Side-chain substitutions in a minibinder against a Diadema fatty acid-binding protein

The target was fatty acid-binding protein 1, liver-like, from Diadema.

Target sequence: MPADFSGTWSIDKHDSFDALLDLLTVPAEKRPPFPITQLTVEITQKGDNMHIKSTTAQGCNDYSFDIGSEFETNLVVWMPKMKVTSAWEGDSVVLTNEQGFKLTRSLEGGQMVTTMGKGDTTAKVYFNKTS

Starting binder: MSEKERERKIKEMRDLVLNGIVMSIIIFSQQLSVPDPYDIFEEVVKRLKDPKEKEKAKDSFYKAIIEGVILSL

The predicted pose of the binder on its target:
Amino acid sequence: MPADFSGTWSIDKHDSFDALLDLLTVPAEKRPPFPITQLTVEITQKGDNMHIKSTTAQGCNDYSFDIGSEFETNLVVWMPKMKVTSAWEGDSVVLTNEQGFKLTRSLEGGQMVTTMGKGDTTAKVYFNKTS
Amino acid sequence: MSEKERERKIKEMRDLVLNGIVMSIIIFSQQLSVPDPYDIFEEVVKRLKDPKEKEKAKDSFYKAIIEGVILSL
Repeated sequence: MPADFSGTWSIDKHDSFDALLDLLTVPAEKRPPFPITQLTVEITQKGDNMHIKSTTAQGCNDYSFDIGSEFETNLVVWMPKMKVTSAWEGDSVVLTNEQGFKLTRSLEGGQMVTTMGKGDTTAKVYFNKTS
Repeated sequence: MSEKERERKIKEMRDLVLNGIVMSIIIFSQQLSVPDPYDIFEEVVKRLKDPKEKEKAKDSFYKAIIEGVILSL
């Protein structure tokens, strides 16, 4: 059986988020000192179809795709829409855009881990399942 | 309404308009597959005359950039 990401996930911790912000040219003086405090990710996975809804105190974002397909989207909500390739890599779901920006969802010890970045510069964000 | 109160309300209105412009850049880039929001924002900042307005626009822009990353996780 392929990995099942279905559930409601709440942020636990992150690693190397500042490196991701460096990649995105966010000046250090414009960064808040606090970690990500309110992020809930709701995933509904039915076979290879994946629907993802992310919610913060400030807004929400949701989208759907078929794993193994190519589609046009904005991999980060403010990025221009372009071709995104989705695939299974082992038990992980990997999204890659035409500029090499990558978003990977994996399951590690009961946590979901989102890895985001480009090349050797990535951040990891860890989520606990809450339902 | 006092002169002090009127000045405060004008300042608030300017801040709201500036935030609206920055948010429009982000939304526009998402929905219409148009130029990179950094390029659009750079043009907007060049046209602001007041250094304080430039700094507030930069604060709002990077806040929106970070929020968009968080919403994409």

Every structure and binding effect here was predicted from modelled interfaces, and none was measured.

(1) We begin in the binder's fourth helix with Glu55→Pro, which was predicted to impair binding. Glu55 had formed a salt bridge with the target's Lys30, whereas proline made no lasting contact. The binder's Gln30 and Tyr38 also lost their hydrogen bonds to the target backbone. Proline both removes the charge and tends to strain a helix, and either could have contributed. The starting design remained the incumbent, the best so far.

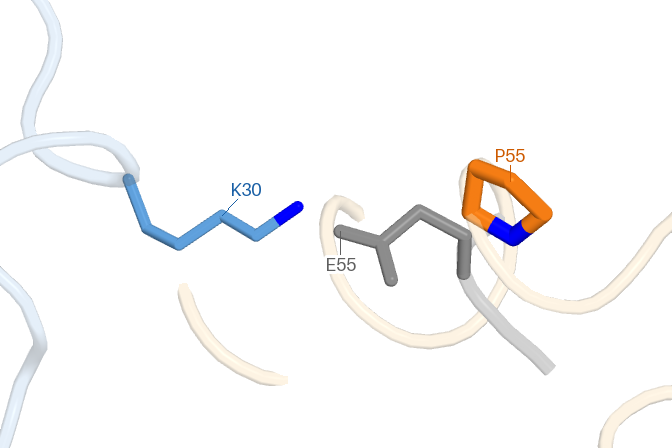
Glu55→Pro beside the target's Lys30, with the old side chain gray, the new one orange and target residues blue. In every panel, a dashed line is a polar contact in that particular model; only those that persist from model to model count as bonds in the text.

(2) The next variant combined Ile66→Leu, Gly68→Ile and Ser72→Tyr, and computed binding went down sharply. In the incumbent, Ile66 lay against the target's Leu21 and Val26, Gly68 skimmed target residues 76 to 78, and Ser72 hydrogen-bonded to the backbone of Val77. Enlarging two small residues may have crowded the interface, but the variant could not be placed reliably, so that remains a guess.

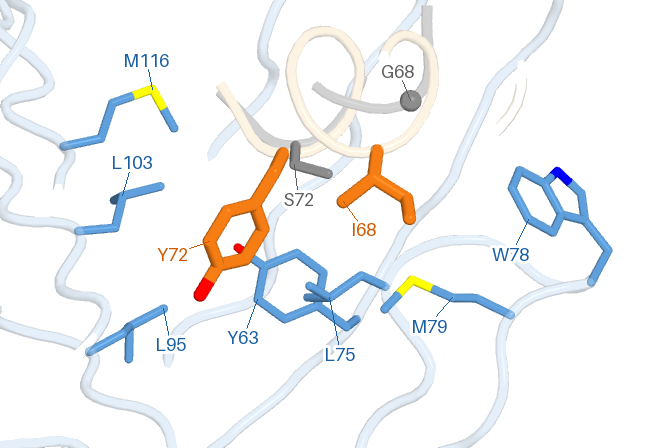
Ser72→Tyr and Gly68→Ile, with target residues including Tyr63, Leu75, Trp78 and Met79.

(3) With Tyr62→Asp, predicted affinity was lower. The tyrosine had covered the target's Val26, Pro27 and Lys30, while aspartate reached only the lysine. Contacts shifted elsewhere too, with the binder's Tyr38 losing its hold on Leu24 and Trp78. A negative charge near lysine apparently could not replace a broad ring over a largely nonpolar patch.

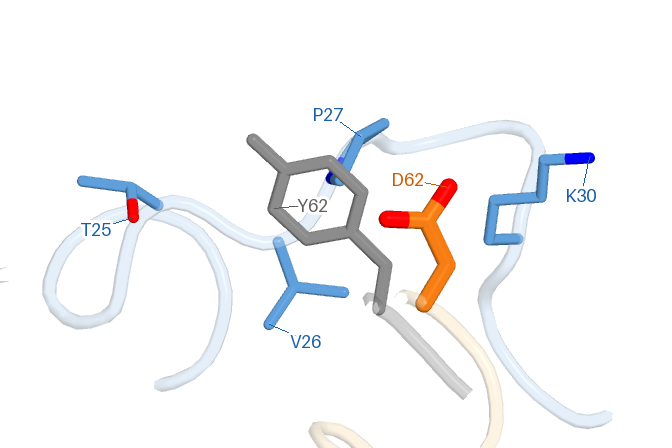
Tyr62→Asp beside the target's Thr25, Val26, Pro27 and Lys30.

(4) Val69→Ala left computed binding about the same. Valine had rested against the target's Phe17 and Trp78, and alanine only grazed its surroundings. The binder's Ile65 picked up a contact with the target's Leu24, perhaps compensating. The incumbent kept its valine.

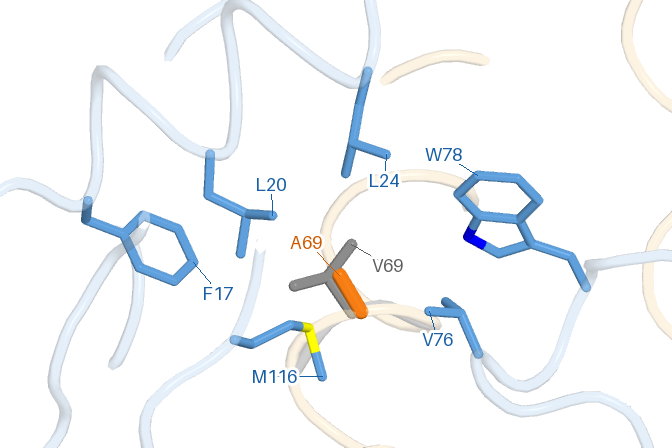
Val69→Ala among target residues including Phe17, Leu24, Val76 and Trp78.

(5) Ile21→Asn, in a binder loop, was predicted to improve binding greatly. Neither residue held any steady contact with the target. Nearby, however, the binder's Met23 now met the target's Gln58 and Gly59, and its Ile26 met Val77, while some other contacts with Val77 and Trp78 disappeared. Asparagine suits turns and may have let the second helix settle differently, although the contacts alone do not explain so large a gain. This variant became the incumbent.

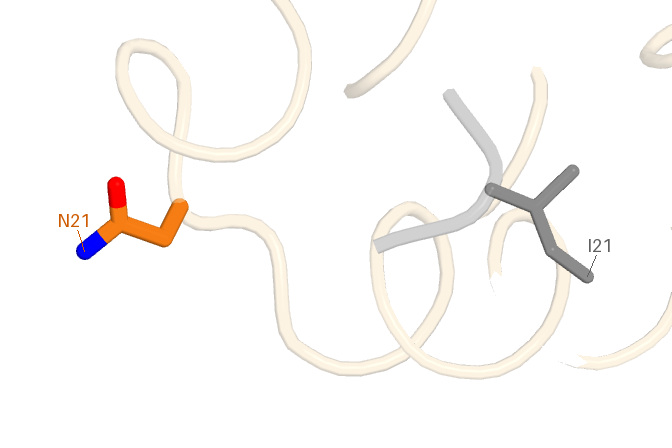
Ile21→Asn, with the old binder laid onto the new pose and no target residue close enough to draw.

(6) In the third helix, Val34→Thr made no appreciable difference to predicted affinity. Both of these similarly shaped side chains merely brushed the target's Pro80, so there was probably little to gain or lose. Valine stayed.

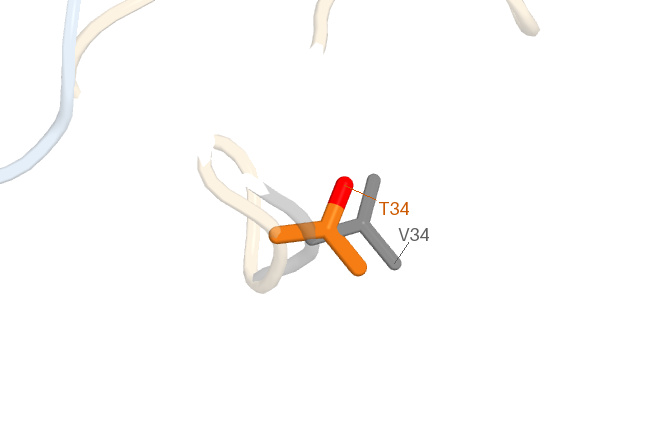
Val34→Thr, with no target residue near enough to show.

(7) Next door, Pro35→Ile was computed to be neutral. Proline had touched the target's Gln99, and isoleucine found no stable partner. That contact therefore seemed dispensable, and the incumbent was unchanged.

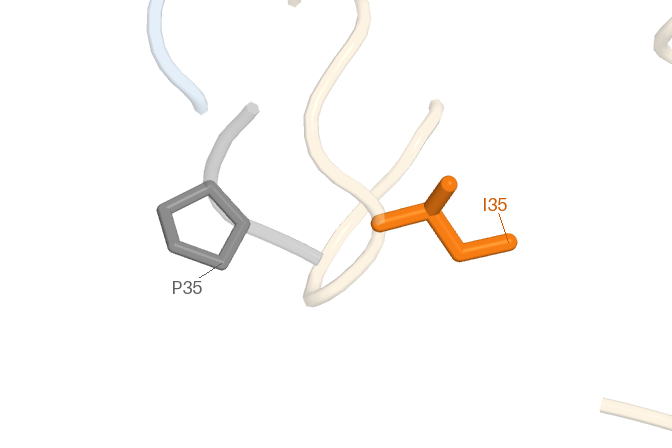
Pro35→Ile, with the old binder superimposed on the new pose and no target residue within drawing range.

(8) Lys11→Asn, Ile27→Tyr and Pro37→Leu arrived together, and computed binding went up. Binder positions 11 and 27 had no sustained target contact before or after, while Leu37 lay against the target's Trp78, as proline had. The binder's Val34 gained contacts with Trp78 and Met79, and its Pro35 left Gln99. Replacing a helical proline may have helped the third helix close around the tryptophan, but no substitution was tested alone. All three were carried forward in the new incumbent.

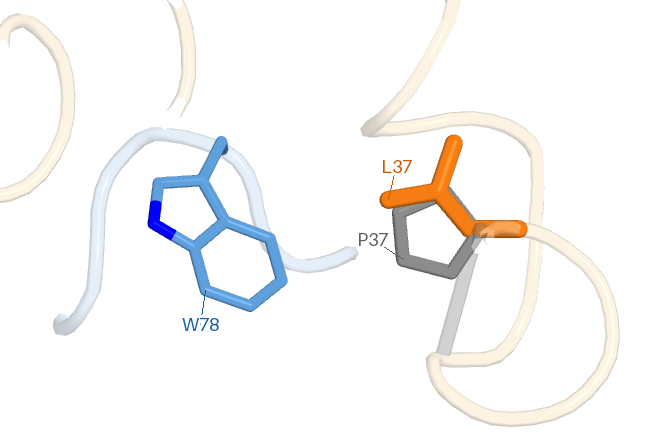
Pro37→Leu next to the target's Trp78.

(9) The combination of Val22→Glu, Val69→Tyr and Ser72→Trp was computed to be strongly unfavorable. Glu22 moved closer to the target's Gln58. Tyr69 extended valine's contacts and hydrogen-bonded to the backbone of Leu20. Trp72 reached many target residues but gave up serine's hydrogen bonds to the backbone of Leu75 and Val77. Meanwhile, the binder's Ile26 and Leu37 came away from Trp78. The large rings may have displaced that packing, though we cannot single out one substitution.

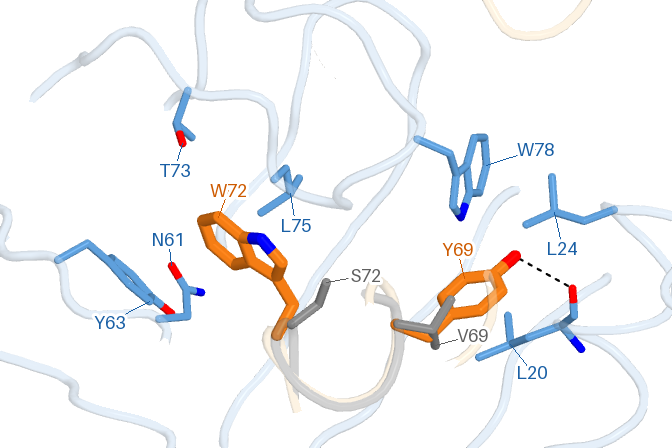
Ser72→Trp and Val69→Tyr among target residues including Leu20, Tyr63, Leu75 and Trp78.

(10) Val34→Thr returned, now on the newer incumbent, and predicted affinity again held level. Valine here touched the target's Trp78 and Met79, and threonine retained only the tryptophan. The binder's Ser29 also lost its hydrogen bond to the Trp78 backbone. Neither loss seemed to matter much, but the substitution was not adopted.

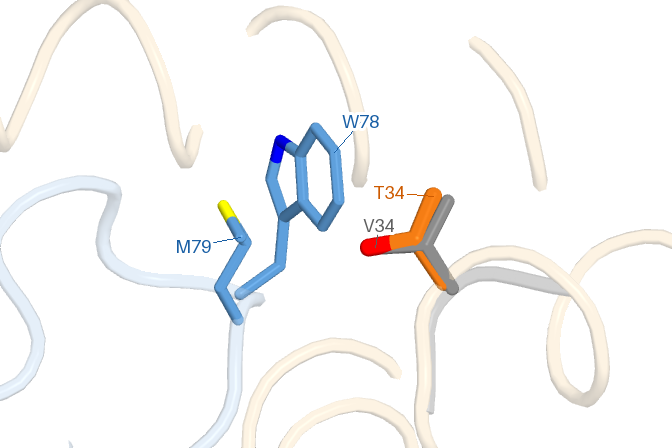
Val34→Thr beside the target's Trp78 and Met79.

(11) Computed binding was essentially unmoved by Ala64→Ser. Both small residues sat at the fringe of the target's Trp78. The hydrogen bond from the binder's Ser29 vanished once more, again suggesting that it contributed little. Alanine was retained.

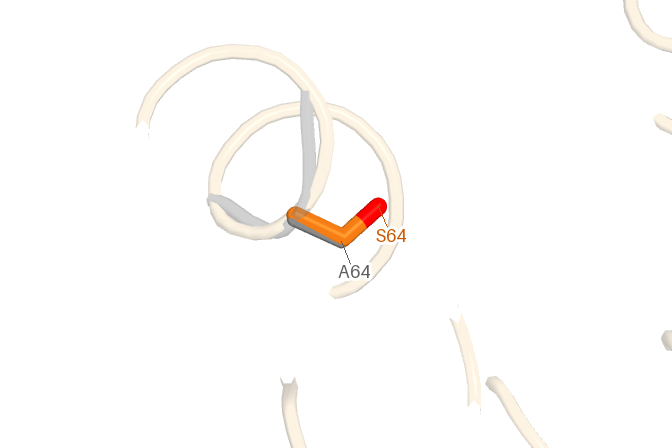
Ala64→Ser, with no target residue close enough to include.

(12) At the binder's C-terminus, Leu73→Gln was predicted to leave binding much as it was. Leucine had nestled against the target's Leu39, Met116 and Val125, with its backbone hydrogen-bonded to Arg105 and Thr114. Glutamine kept those nonpolar contacts and the Arg105 bond, and also hydrogen-bonded to Thr114. A neutral polar residue of similar reach thus appeared acceptable, although leucine stayed.

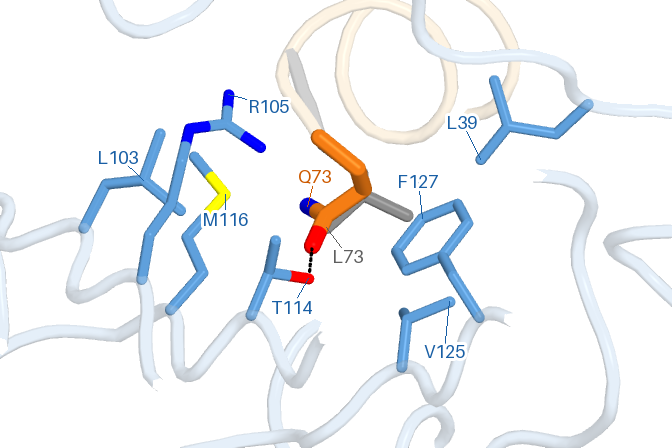
Leu73→Gln among target residues including Leu39, Arg105, Thr114, Met116 and Val125.

(13) Ser29→Arg, in the second helix, lowered predicted affinity. Arginine preserved serine's contact and hydrogen bond with the target's Trp78 and also reached Pro80. However, the binder's Gln30 slipped off Trp78, and its Val34 lost both Trp78 and Met79. Despite some new contacts elsewhere, the long side chain seems to have disturbed its neighbors' fit.

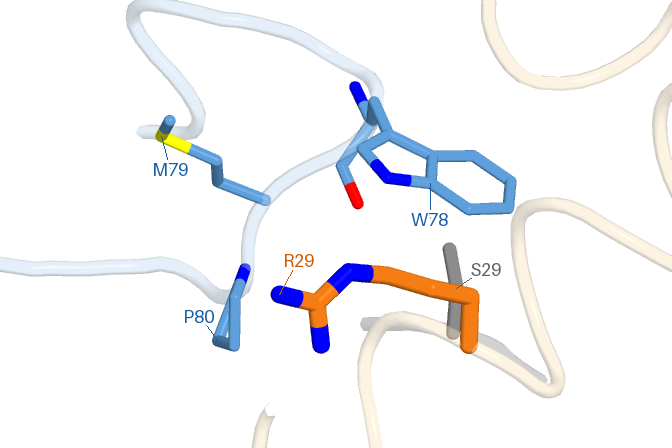
Ser29→Arg alongside the target's Trp78, Met79 and Pro80.

(14) Together, Leu37→Met, Glu55→Ser and Leu73→Asp were predicted to impair binding. Met37 still touched the target's Trp78, but Ser55 offered Lys30 a hydrogen bond in place of a salt bridge. Asp73 remained bonded to Arg105 and Thr114 while losing Leu39 and Met116. The missing salt bridge and a short, charged residue in a largely nonpolar pocket are both plausible causes, which this variant could not separate.

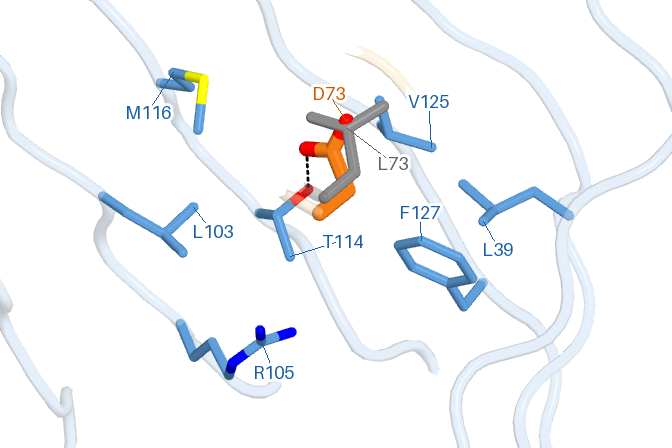
Leu73→Asp among target residues including Leu39, Arg105, Thr114 and Met116.

(15) With Leu73→Phe, computed binding stayed roughly constant. The ring left the target's Leu39 and reached Phe17, Leu20 and Ala123, keeping Met116, Val125 and the backbone bond to Arg105. The binder's Val69 and Ser72 lost touch with Met116, so gains and losses may have balanced. The incumbent stood.

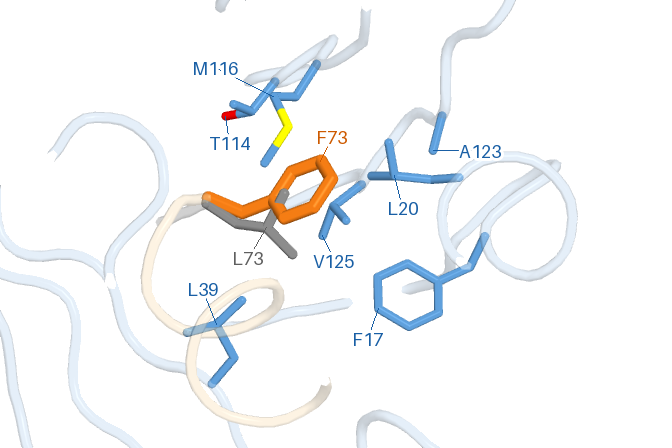
Leu73→Phe with target residues including Phe17, Leu20, Met116 and Val125.

(16) Predicted affinity was far lower for Ile65→Tyr, Val69→Ala and Leu71→Glu combined. Tyr65 touched the target's Leu24 and Trp78 but lacked isoleucine's backbone hydrogen bond to Trp78. Ala69 withdrew from Phe17, and Glu71 lost leucine's contacts with Ser54 and Thr56. The binder's Ile26 and Leu37 also left Trp78. Since Val69→Ala had been neutral alone, suspicion falls on the other two, although that test used an earlier incumbent.

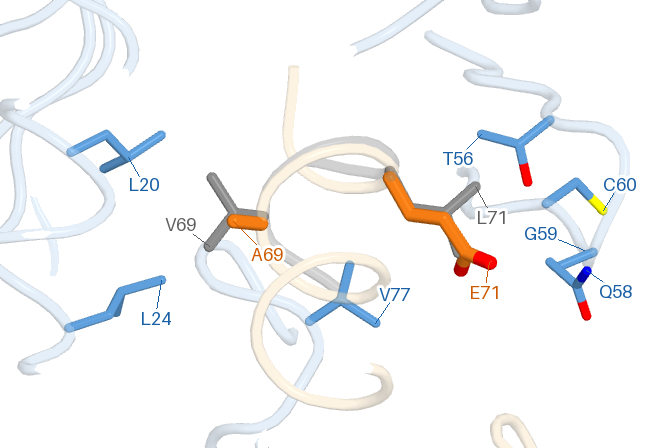
Leu71→Glu and Val69→Ala with target residues including Leu20, Thr56, Cys60 and Val77.

(17) Leu71→Tyr was computed to be unfavorable. Tyrosine kept leucine's contacts with the target's Ser54, Thr56, Cys60 and Val77, reached Asn61, and added hydrogen bonds to Thr56 and the Gly59 backbone. The contacts do not account for the decline, though fitting a larger ring or burying its hydroxyl may have carried a cost.

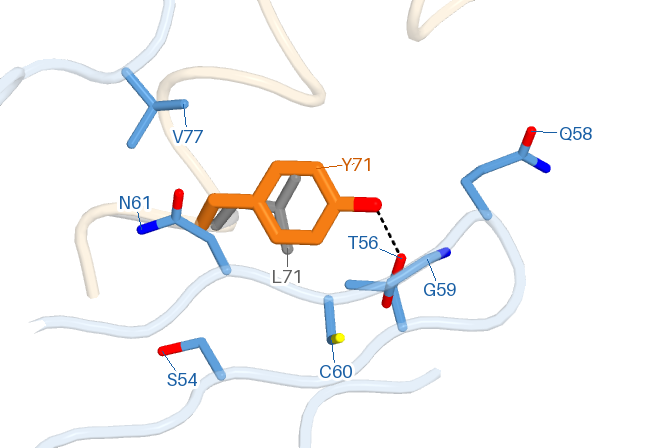
Leu71→Tyr beside target residues including Ser54, Thr56, Gly59 and Asn61.

The best design overall was therefore variant 8, carrying Lys11→Asn, Ile21→Asn, Ile27→Tyr and Pro37→Leu. Its interface was modelled with confidence, and its predicted binding was far better than that of the starting design.

Final binder: MSEKERERKINEMRDLVLNGNVMSIIYFSQQLSVPDLYDIFEEVVKRLKDPKEKEKAKDSFYKAIIEGVILSL

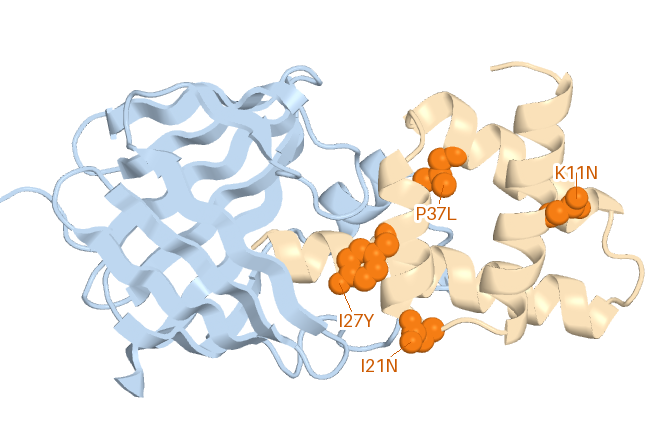
The whole final complex, with the target pale blue, the binder pale orange and side chains that differ from the start as orange spheres.

So what does this target want? The predictions favored a binder that surrounded the target's Trp78 with Ile26, Ser29, Gln30, Val34, Leu37 and Ile65. They also favored asparagine over isoleucine in the loop at binder position 21, which gave the largest gain without any steady target contact of its own.

The binder's fourth helix carried most of the remaining interface. Its acidic Glu55 and Asp59 paired with the target's Lys30, and its aromatic Tyr62 covered Val26 and Pro27. Aliphatic residues at 66, 69, 70 and 71 met the target's helices and strands, with alanine tolerated at 69, and the small Ser72 hydrogen-bonded to target backbone. Position 73 accepted leucine, glutamine or phenylalanine, each touching Met116 and Val125 and bonding through its backbone to Arg105.

The predictions argued against proline at binder position 55, aspartate at 62, arginine at 29 and tyrosine at 71. More tentatively, because these came in combinations, they discouraged bulky residues at 65, 68, 69 and 72 and acidic ones at 71 and 73. Throughout, the modelled interfaces favored a close fit over simply adding contacts.